# Fitting a minibinder to a greasy patch edged with arginines

Exposed hydrophobic side chains and charged ones make different demands on a binding partner: the first benefit from being covered, while the second are costly to take out of water. This site on the PTS sugar transporter subunit IIA from Mesorhizobium has both, with leucines and isoleucines lying close to several arginines.

The target sequence is: MISPILEEEDISLDLVTKGKQSALSKIGIRIARRGGLDEQVVLRGLFDRERLGSTGIGHGVAIPHALLDTISSPLALLTRLAQPVDFDGPDDDPVDLIYAVLWPRSATSAFLPVLSRTCRLLRAPEVRERIRQAASADEVLAILDTDPIAGSSTNSHASAVGRGSVMPKEYSDA

The starting minibinder, 73 residues long, is: SEDDEELFVRLGMQDPVYQANPEGGRELAKLFQRHDRAENDPEERAKVERELRALEKKYPEFAKDVEAAIAAN

Computed backbone of the complex, before any changes:
């Protein structure tokens, strides 16, 4: 299944915004730049989808998204807002966690399953709380890779990969 | 929960890709959510996959969506 992969630059913490439209605009511009995309195409896609009905899923979370012709793989951006904003969602909770997704129109058959998994992940209370308390993008990525509700230790060979501190000092001249 | 299920269905059904067959899209969205929840339950996952295959026969236009969901797990 096609799925977005987040890197540290795809995590934005404590973004300052004035409201829903400001948040969507800032997030849309940033995700467009990450993907080398036309900002107006991305913004139009996000706002056009949002106009059909709020992408808020309750508990301070929204998943704004757009189907685009100009990409061949999905892009995503996870943003924690400095202050929550009204998102016209299904409950009265303003949104502080925004998972924006750009999806390739050429691969729409995989879109709904990926959206379902994303929604289930972000509706888990422990995941939201850990993201809200995170001190860095690295910490957020770790939460998303090792969330117990995902029930997965298939955090790919990441446990074998980027530990970074595995090597003792090595003498090149010894 | 059923509340979480209805929120996901509402979220997905508003996307234009499913507007040509809203009833089939709703059924598909509910099965996808059950399938995802059954990640660690092989018996429920198999049951849902049988229901997905039946839905594929009922709405052949969703065959690729069904294949994508089953291949994901």
């Amino acid at each position: 299944m096609i799925s977005p992969i987040l890197e540290e630059e795809d995590i934005s913490l404590d973004l300052v915004t004035k409201g829903k439209q400001s948040a969507l605009s800032k997030i849309g511009i940033r995700i467009a730049r990450r993907g080398g995309l036309d900002e107006q195409v991305v913004l139009r896609g996000l706002f056009d989808r949002e106009r059909l009905g709020s992408t808020g899923i309750g508990h301070g979370v929204a998943i704004p998204h757009a189907l685009l012709d100009t990409i061949s793989s999905p892009l995503a951006l996870l943003t924690r807002l400095a202050q929550p904003v009204d998102f016209d969602g299904p409950d009265d909770d303003p949104v502080d966690l925004i998972y924006a997704v750009l999806w390739p129109r050429s691969a729409t058959s995989a879109f709904l399953p990926v959206l379902s998994r994303t929604c289930r992940l972000l509706r888990a209370p422990e995941v939201r709380e850990r993201i809200r308390q995170a001190a860095s993008a690295d910490e957020v990525l770790a939460i998303l890779d090792t969330d117990p509700i995902a029930g997965s230790s298939t955090n790919s060979h990441a446990s074998a990969v980027g530990r970074g501190s595995v090597m003792p000092k090595e003498y090149s001249d010894a | 929960s059923e509340d979480d299920e209805e929120l996901f269905v509402r979220l997905g059904m508003q996307d234009p890709v499913y507007q040509a067959n809203p009833e089939g899209g709703r059924e598909l969205a509910k099965l996808f959510q059950r399938h995802d929840r059954a990640e660690n339950d092989p018996e429920e996952r198999a049951k849902v996959e049988r229901e997905l295959r039946a839905l594929e026969k009922k709405y052949p236009e969703f065959a690729k969506d069904v294949e994508a969901a089953i291949a994901a797990n």

All structures and outcomes here are computed predictions, untested by experiment. Each candidate is compared with the parent sequence, meaning the best design so far, and replacements are always in the binder.

## 1. Arg10Met + Asp36Thr

In the binder, Arg10 on helix 1 grazes target Pro90, while Asp36 on helix 3 rests against target Arg117 and forms a salt bridge with Arg120. Does replacing both tend to improve or spoil binding?

It is predicted to spoil it, so the parent stays. The candidate cannot be placed reliably on the target. Losing the aspartate's charge is a plausible cause, though the replacements are not tested separately.

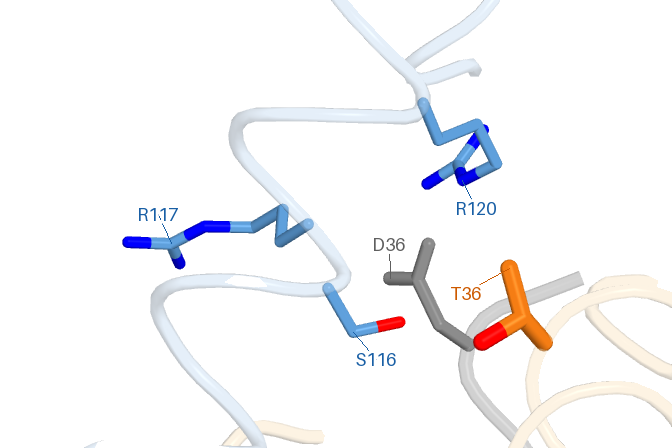
Asp36Thr is laid onto the parent's pose, with the old side chain gray, the new one orange, and target Ser116, Arg117 and Arg120 blue. The close-ups each come from a single predicted structure, whose polar contacts are dashed; the description keeps to bonds found in a majority of the models.

## 2. Leu7Ile + Gln14Gly

Binder Leu7, on helix 1, leans on target Pro90. Gln14, in the following loop, hydrogen-bonds to target Arg49 and touches Gly53. With only these differences, would binding remain the same?

No, predicted binding increases, and this becomes the parent. Ile7 reaches target Ile57 as well as Pro90, while Gly14 makes little contact. Binder Leu11 gains target Ile57, Ile63 and Cys119, and binder Asp15 loses its polar links to target Arg49 and His65. Together, the replacements may let helix 1 settle more closely into the hydrophobic surface.

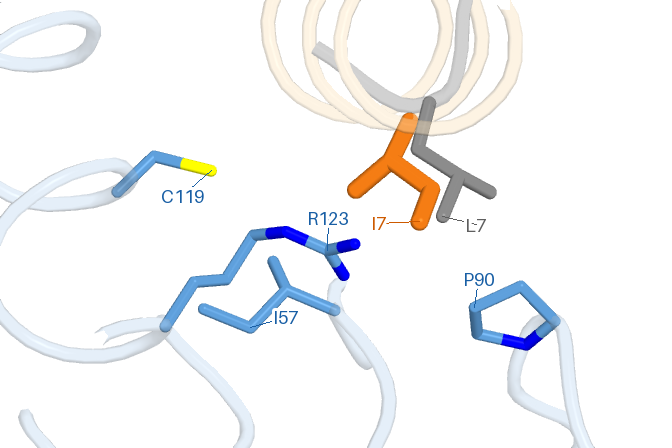
Leu7Ile is shown with target Ile57, Pro90, Cys119 and Arg123.

## 3. Asp4Tyr + Gln33His + Asp36Phe + Asn73Asp

Binder Asp4 pairs with target Arg123, and binder Asp36 with target Arg117 and Arg120. The binder's Gln33 and terminal Asn73 only brush target Ser116 and Arg117, respectively. Does this candidate hold on any differently?

Yes, its predicted hold is far weaker, and it is dropped. No dependable binding arrangement emerges. Aromatic rings cannot reproduce the aspartates' salt bridges, which may explain the loss, but the blame cannot be assigned to one replacement.

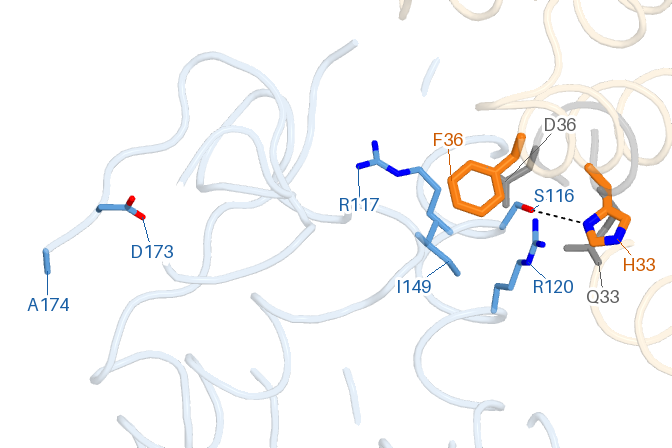
Asp36Phe and Gln33His are shown near target Ser116, Arg117 and Arg120.

## 4. Phe32Val

Phe32, on binder helix 3, lies against target Leu112 and Pro113. Would Phe32Val outcompete the parent sequence?

Yes, by a wide predicted margin, and Val32 is carried forward. Valine touches the same residues, while binder Asp36 gains packing and a hydrogen bond with target Ser116, and binder Ala68 meets target Ala110. The ring is probably too bulky here, and a smaller hydrophobic group lets the neighbouring side chains seat better.

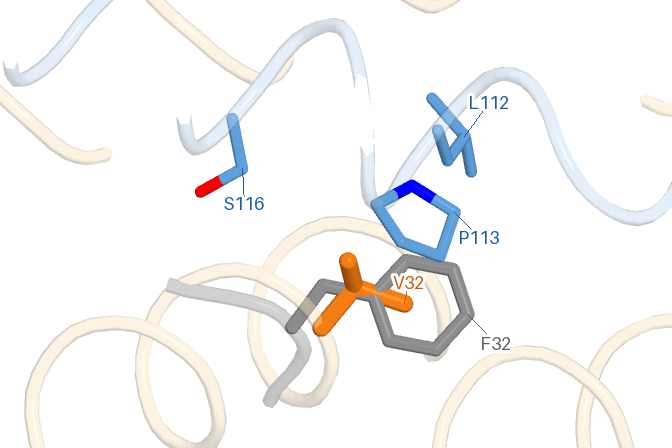
Phe32Val is shown with target Leu112, Pro113 and Ser116.

## 5. Glu2Asp + Ile7Val + Asp15Leu + His35Trp

Binder Glu2 and His35 have no lasting contact with the target. Ile7 sits against target Ile57 and Pro90, and the binder's loop residue Asp15 skims target Thr108. What is the verdict on this combination?

It is predicted to be neutral, so the parent stands. Val7 keeps the same partners, and positions 2 and 35 stay unengaged. Leu15 reaches target Leu67, Phe111 and Leu112, but the added hydrophobic contact brings no net benefit in this company.

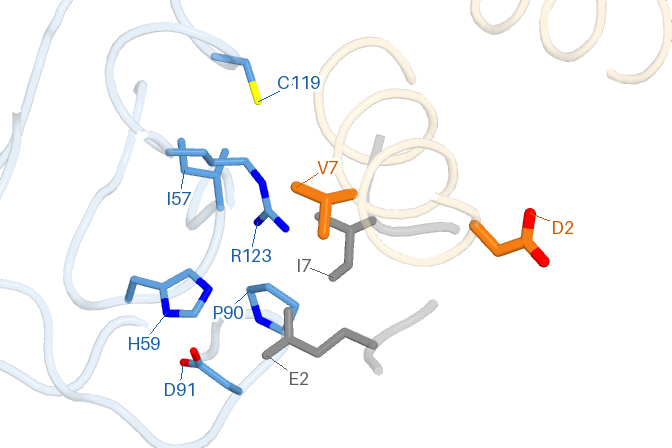
Ile7Val and Glu2Asp are shown with target Ile57, Pro90, Cys119 and Arg123.

## 6. Glu2Arg + Val32Leu

Binder Glu2 is unengaged at the start of helix 1, while Val32 covers target Leu112 and Pro113. Does this candidate retain, exceed or fall short of the parent's binding?

It retains it in the prediction and is not adopted. Arg2 finds no steady partner, and Leu32 keeps valine's contacts, although binder Asp36 loses its salt bridge to target Arg120. Position 32 seems to accommodate either aliphatic side chain more comfortably than phenylalanine.

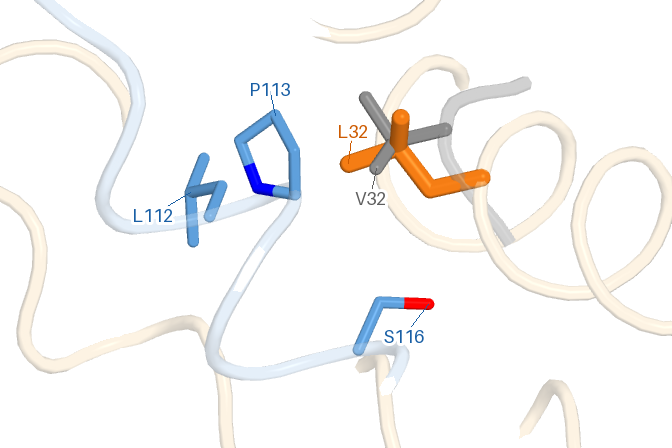
Val32Leu is shown beside target Leu112, Pro113 and Ser116.

## 7. Arg10Met + Gly12Phe + Asp36Trp + Glu39Trp

Binder Arg10 has a backbone hydrogen bond with target Arg49, and Gly12 lies just within reach of target Leu112 and Leu115. Binder Asp36 engages target Ser116, Arg117 and Arg120, and binder Glu39 also pairs with that last arginine. Do these replacements improve or spoil binding?

They are predicted to spoil it badly, and none is kept. With no trustworthy pose, the cause is uncertain. The tryptophans remove charges that complement the arginines, and phenylalanine may not fit where glycine does.

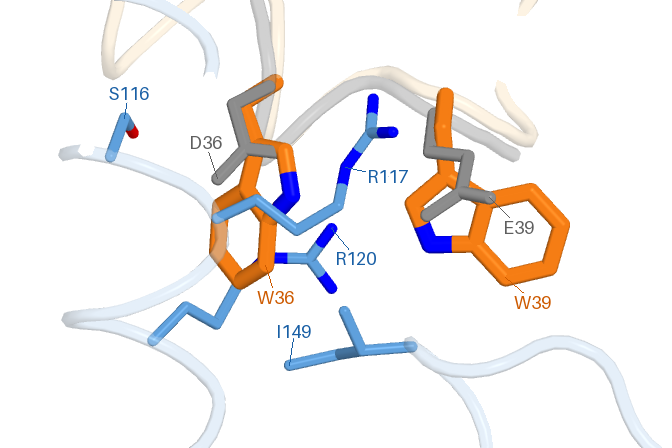
Asp36Trp and Glu39Trp are laid onto the parent's pose near target Ser116, Arg117 and Arg120.

## 8. Ile7His + Leu28Gln

Binder Ile7 contacts target Ile57 and Pro90, and Leu28 on binder helix 3 contacts target Leu112. If nothing else changed, would binding stay the same?

No, it is expected to decrease, and the parent remains. His7 keeps those partners and hydrogen-bonds to the backbone of target Ile57, but Gln28 scarcely reaches target Leu112, and binder Leu11 loses target Cys119. The new hydrogen bond apparently cannot offset making hydrophobic contact positions more polar.

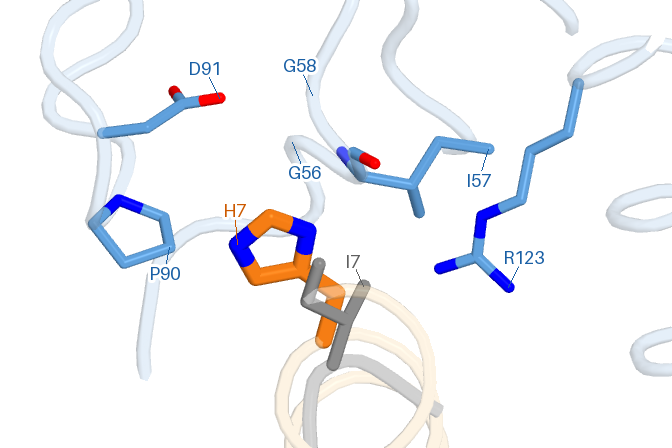
Ile7His is shown with target Gly56, Ile57, Gly58 and Pro90.

## 9. Ile7Met + Phe8Gly

On binder helix 1, Ile7 meets target Ile57 and Pro90, while Phe8 spreads across target Leu112, Leu115 and Ser116. Does swapping both change the binder's grip?

Yes, the modelled grip is much weaker, and the pair is discarded. Met7 preserves its contacts and adds target Cys119, whereas Gly8 retains only a glancing contact with target Leu112. The gap left by the ring is the likelier cause, and glycine may also destabilize the helix.

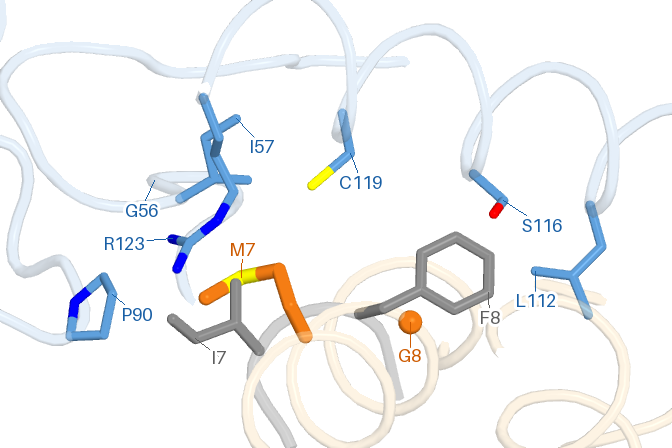
Ile7Met and Phe8Gly are shown with target Ile57, Pro90, Leu112, Ser116 and Cys119.

## 10. Met13Lys

Met13, in the loop after binder helix 1, has no consistent target partner. Would Met13Lys outcompete the parent sequence?

Plausibly not: the two are predicted to be evenly matched, so the parent is unchanged. Lys13 forms a hydrogen bond to the backbone of target Leu52. Such a bond may gain little over the ones both groups can make with water.

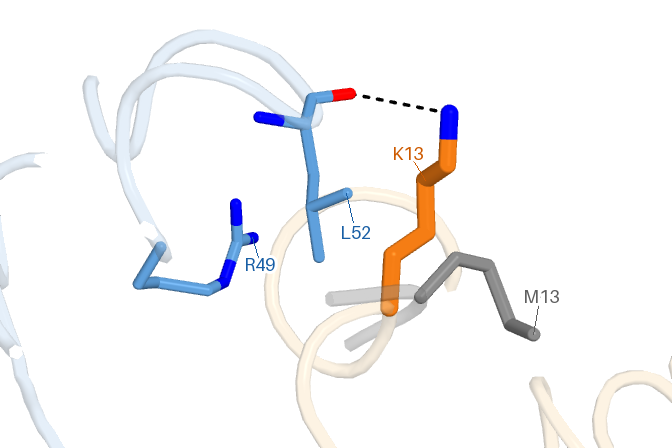
Met13Lys is shown near target Arg49 and Leu52.

## 11. Ile7Leu + Asp15Leu

Binder Ile7 rests on target Ile57 and Pro90, and Asp15 makes faint contact with target Thr108. What is the verdict on leucine at both positions?

The computed effect is neutral, and neither is carried forward. Leu7 keeps isoleucine's partners, and Leu15 again covers target Leu67, Phe111 and Leu112. Tolerance of the original leucine hints that Gln14Gly matters in candidate 2, although no candidate isolates it.

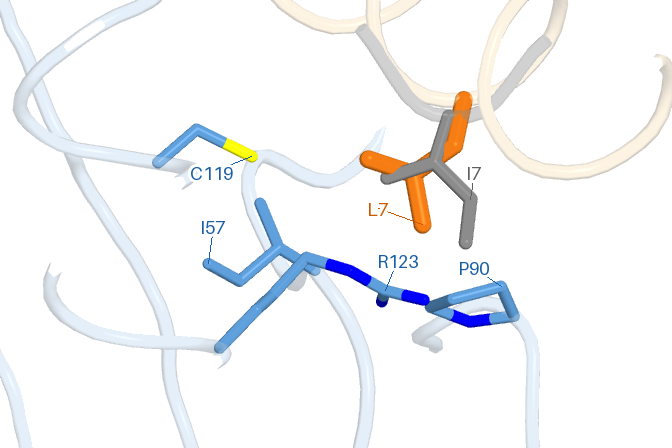
Ile7Leu is shown with target Ile57, Pro90, Cys119 and Arg123.

## 12. Asp15Met

Here binder Asp15, with its slight touch on target Thr108, changes alone. Does Asp15Met match, exceed or fall short of the parent's binding?

It is predicted to match it, and the parent stays. Met15 lies against target Thr108, Phe111 and Leu112. As with leucine, the extra contacts suggest a gain that does not appear, and they offer no explanation for its absence.

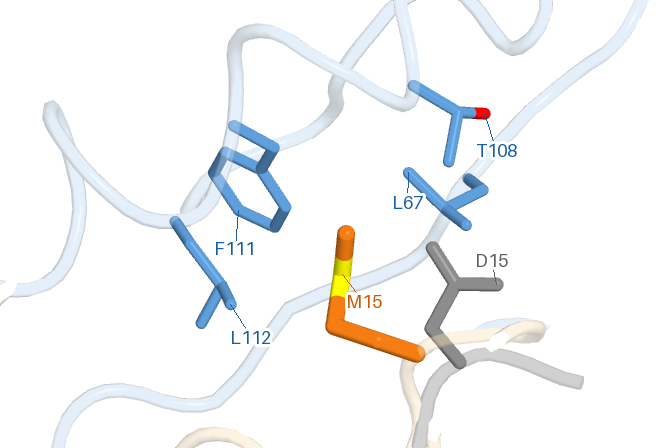
Asp15Met is shown with target Leu67, Thr108, Phe111 and Leu112.

## 13. Met13Lys + Asp15Met + Ala29Leu + Gln33Ala

Binder Met13 has no steady partner, and Asp15 skims target Thr108. On binder helix 3, Ala29 and Gln33 just reach target Leu112 and Ser116, respectively. Does the combination tend to improve or spoil binding?

It improves predicted binding, and all four replacements enter the parent sequence. Lys13 bonds to the backbone of target Leu52, Met15 covers target Leu67, Phe111 and Leu112, and Leu29 also presses on that last leucine. Ala33 remains marginal. Since Met13Lys and Asp15Met are each neutral alone, the gain may come from the helix 3 replacements or from the changes acting together.

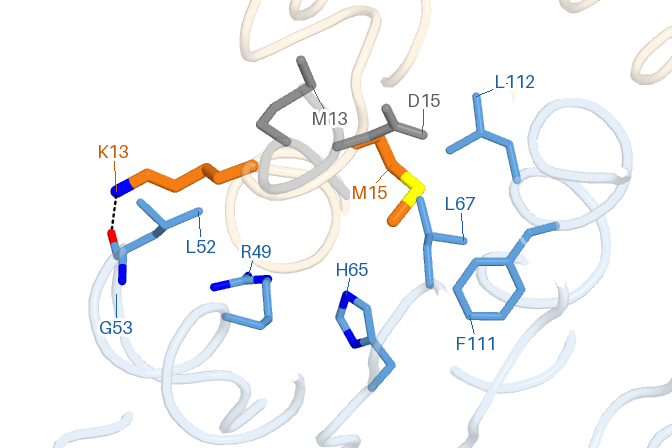
Asp15Met and Met13Lys are shown with target Leu52, Leu67, Phe111 and Leu112.

## 14. Ile7Arg + Phe8Tyr + Gln19Ile + Lys64Leu

Binder Ile7 now touches target Ile57, Pro90 and Arg123, while Phe8 covers target Leu112, Leu115 and Ser116. Binder Gln19 and Lys64 graze target Leu52 and Ser109, respectively. Would binding be the same with these differences?

No, it is predicted to fall sharply, and the candidate is set aside. There is no reliable pose to inspect. Arg7 could be repelled by target Arg123, and Tyr8 could force a hydroxyl into a greasy space, but neither effect is isolated.

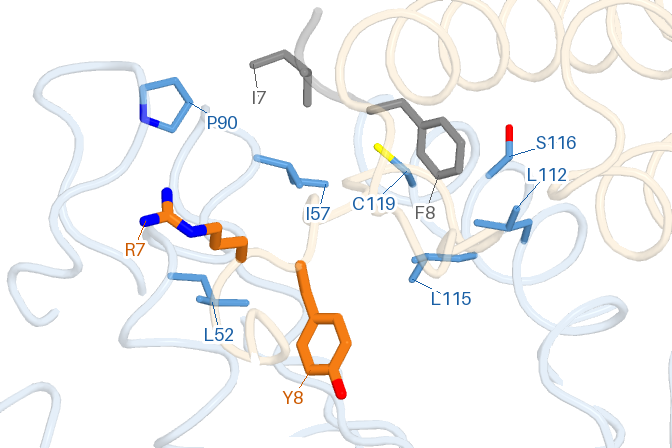
Phe8Tyr and Ile7Arg are laid onto the parent's pose beside target Ile57, Pro90, Leu112, Leu115 and Ser116.

## 15. Val17Lys + Ala33Gln + Asp36Asn + Glu61Lys

Binder Val17 and Ala33 lightly touch target Leu112 and Ser116, respectively, and binder Glu61 has no steady contact. Asp36 hydrogen-bonds to target Ser116 and forms salt bridges with Arg117 and Arg120. Does this candidate hold on differently?

Yes, its predicted hold weakens, so the parent is kept. Lys17 and Lys61 are unengaged, and Gln33 stays peripheral. Asn36 lies against the same target residues but loses the salt bridges and hydrogen bonds. Because asparagine is nearly aspartate's size, this points to charge, although the other replacements may contribute.

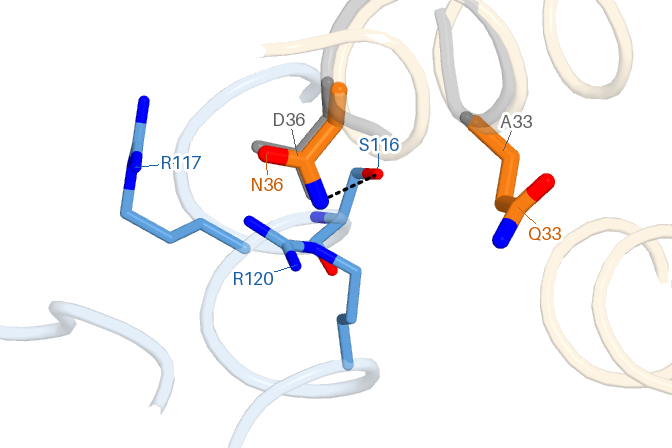
Asp36Asn and Ala33Gln are shown with target Ser116, Arg117 and Arg120.

## 16. Leu11Tyr + Asp65Trp

Binder Leu11 nestles among target Thr55, Ile57, Ile63, His65, Leu115 and Cys119. Asp65, on binder helix 5, hydrogen-bonds to target Ser109. Would this candidate outcompete the parent?

No, it is expected to lose heavily and is not retained. Tyr11 hydrogen-bonds to target His65 and the Ile63 backbone but gives up Cys119, and binder Arg10 loses its backbone bond with target Arg49. Trp65 trades its hydrogen bond for packing against target Thr108, Ser109 and Leu112. Tyrosine may be too large or polar for the pocket, though the tryptophan could share responsibility.

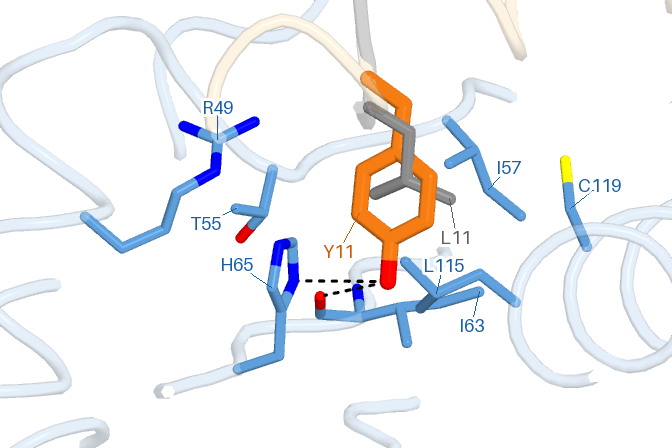
Leu11Tyr is shown among target Thr55, Ile57, Ile63, His65, Leu115 and Cys119.

## 17. Leu11Val

Besides filling that pocket, binder Leu11 makes backbone hydrogen bonds with target Arg49 and His65. What is the verdict on Leu11Val?

The prediction is neutral, and leucine stays. Val11 keeps the backbone bonds and its packing with target Leu115 and Cys119, while losing the rest. Those surviving interactions may be sufficient, so the pocket apparently need not be completely filled.

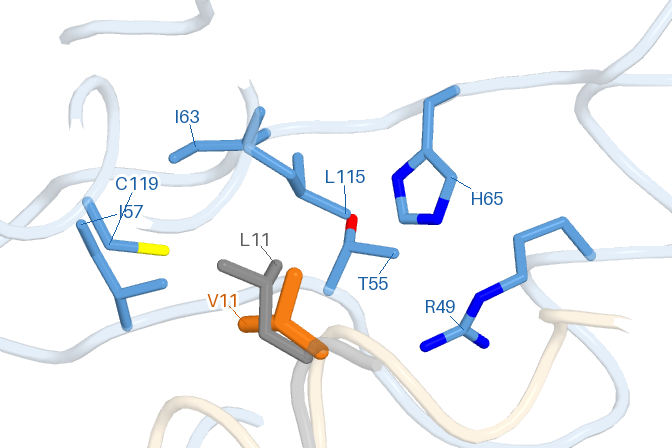
Leu11Val is shown among target Arg49, Ile57, Ile63, His65, Leu115 and Cys119.

## What this target wants from a binder

Candidate 13 is the best overall, with a confidently modelled interface and far better predicted binding than the start. It carries Leu7Ile + Met13Lys + Gln14Gly + Asp15Met + Ala29Leu + Phe32Val + Gln33Ala.

Its sequence is: SEDDEEIFVRLGKGMPVYQANPEGGRELLKLVARHDRAENDPEERAKVERELRALEKKYPEFAKDVEAAIAAN

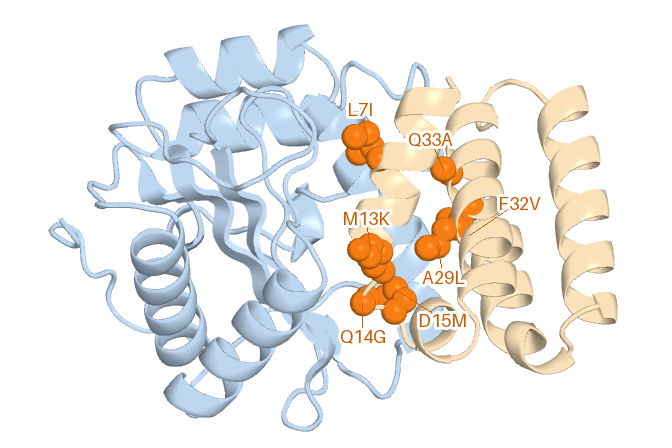
The whole final complex shows the target in pale blue and the binder in pale orange, with side chains that differ from the start as orange spheres.

The predictions favor a hydrophobic face on binder helix 1: phenylalanine at position 8 against target Leu112 and Leu115, leucine or valine at 11, and isoleucine, leucine or valine at 7. Candidates with polar or charged groups on this face, or with glycine at 8, fare worse, always alongside other replacements.

On helix 3, the clearest single lesson is to use a modest aliphatic side chain at position 32 instead of phenylalanine. The predictions also favor keeping acids opposite target Arg117, Arg120 and Arg123. Binder Asp4, Asp36 and Glu39 fill that role, and every candidate replacing Asp36 loses ground, though none changes it alone.

Binder Gly14, Leu29 and Ala33 belong to favorable combinations without earning individual credit, while positions 13 and 15 are permissive. Overall, the modelled interface favors compact hydrophobic packing bordered by matched charges, and argues against adding bulky rings at positions 11, 32 or 36.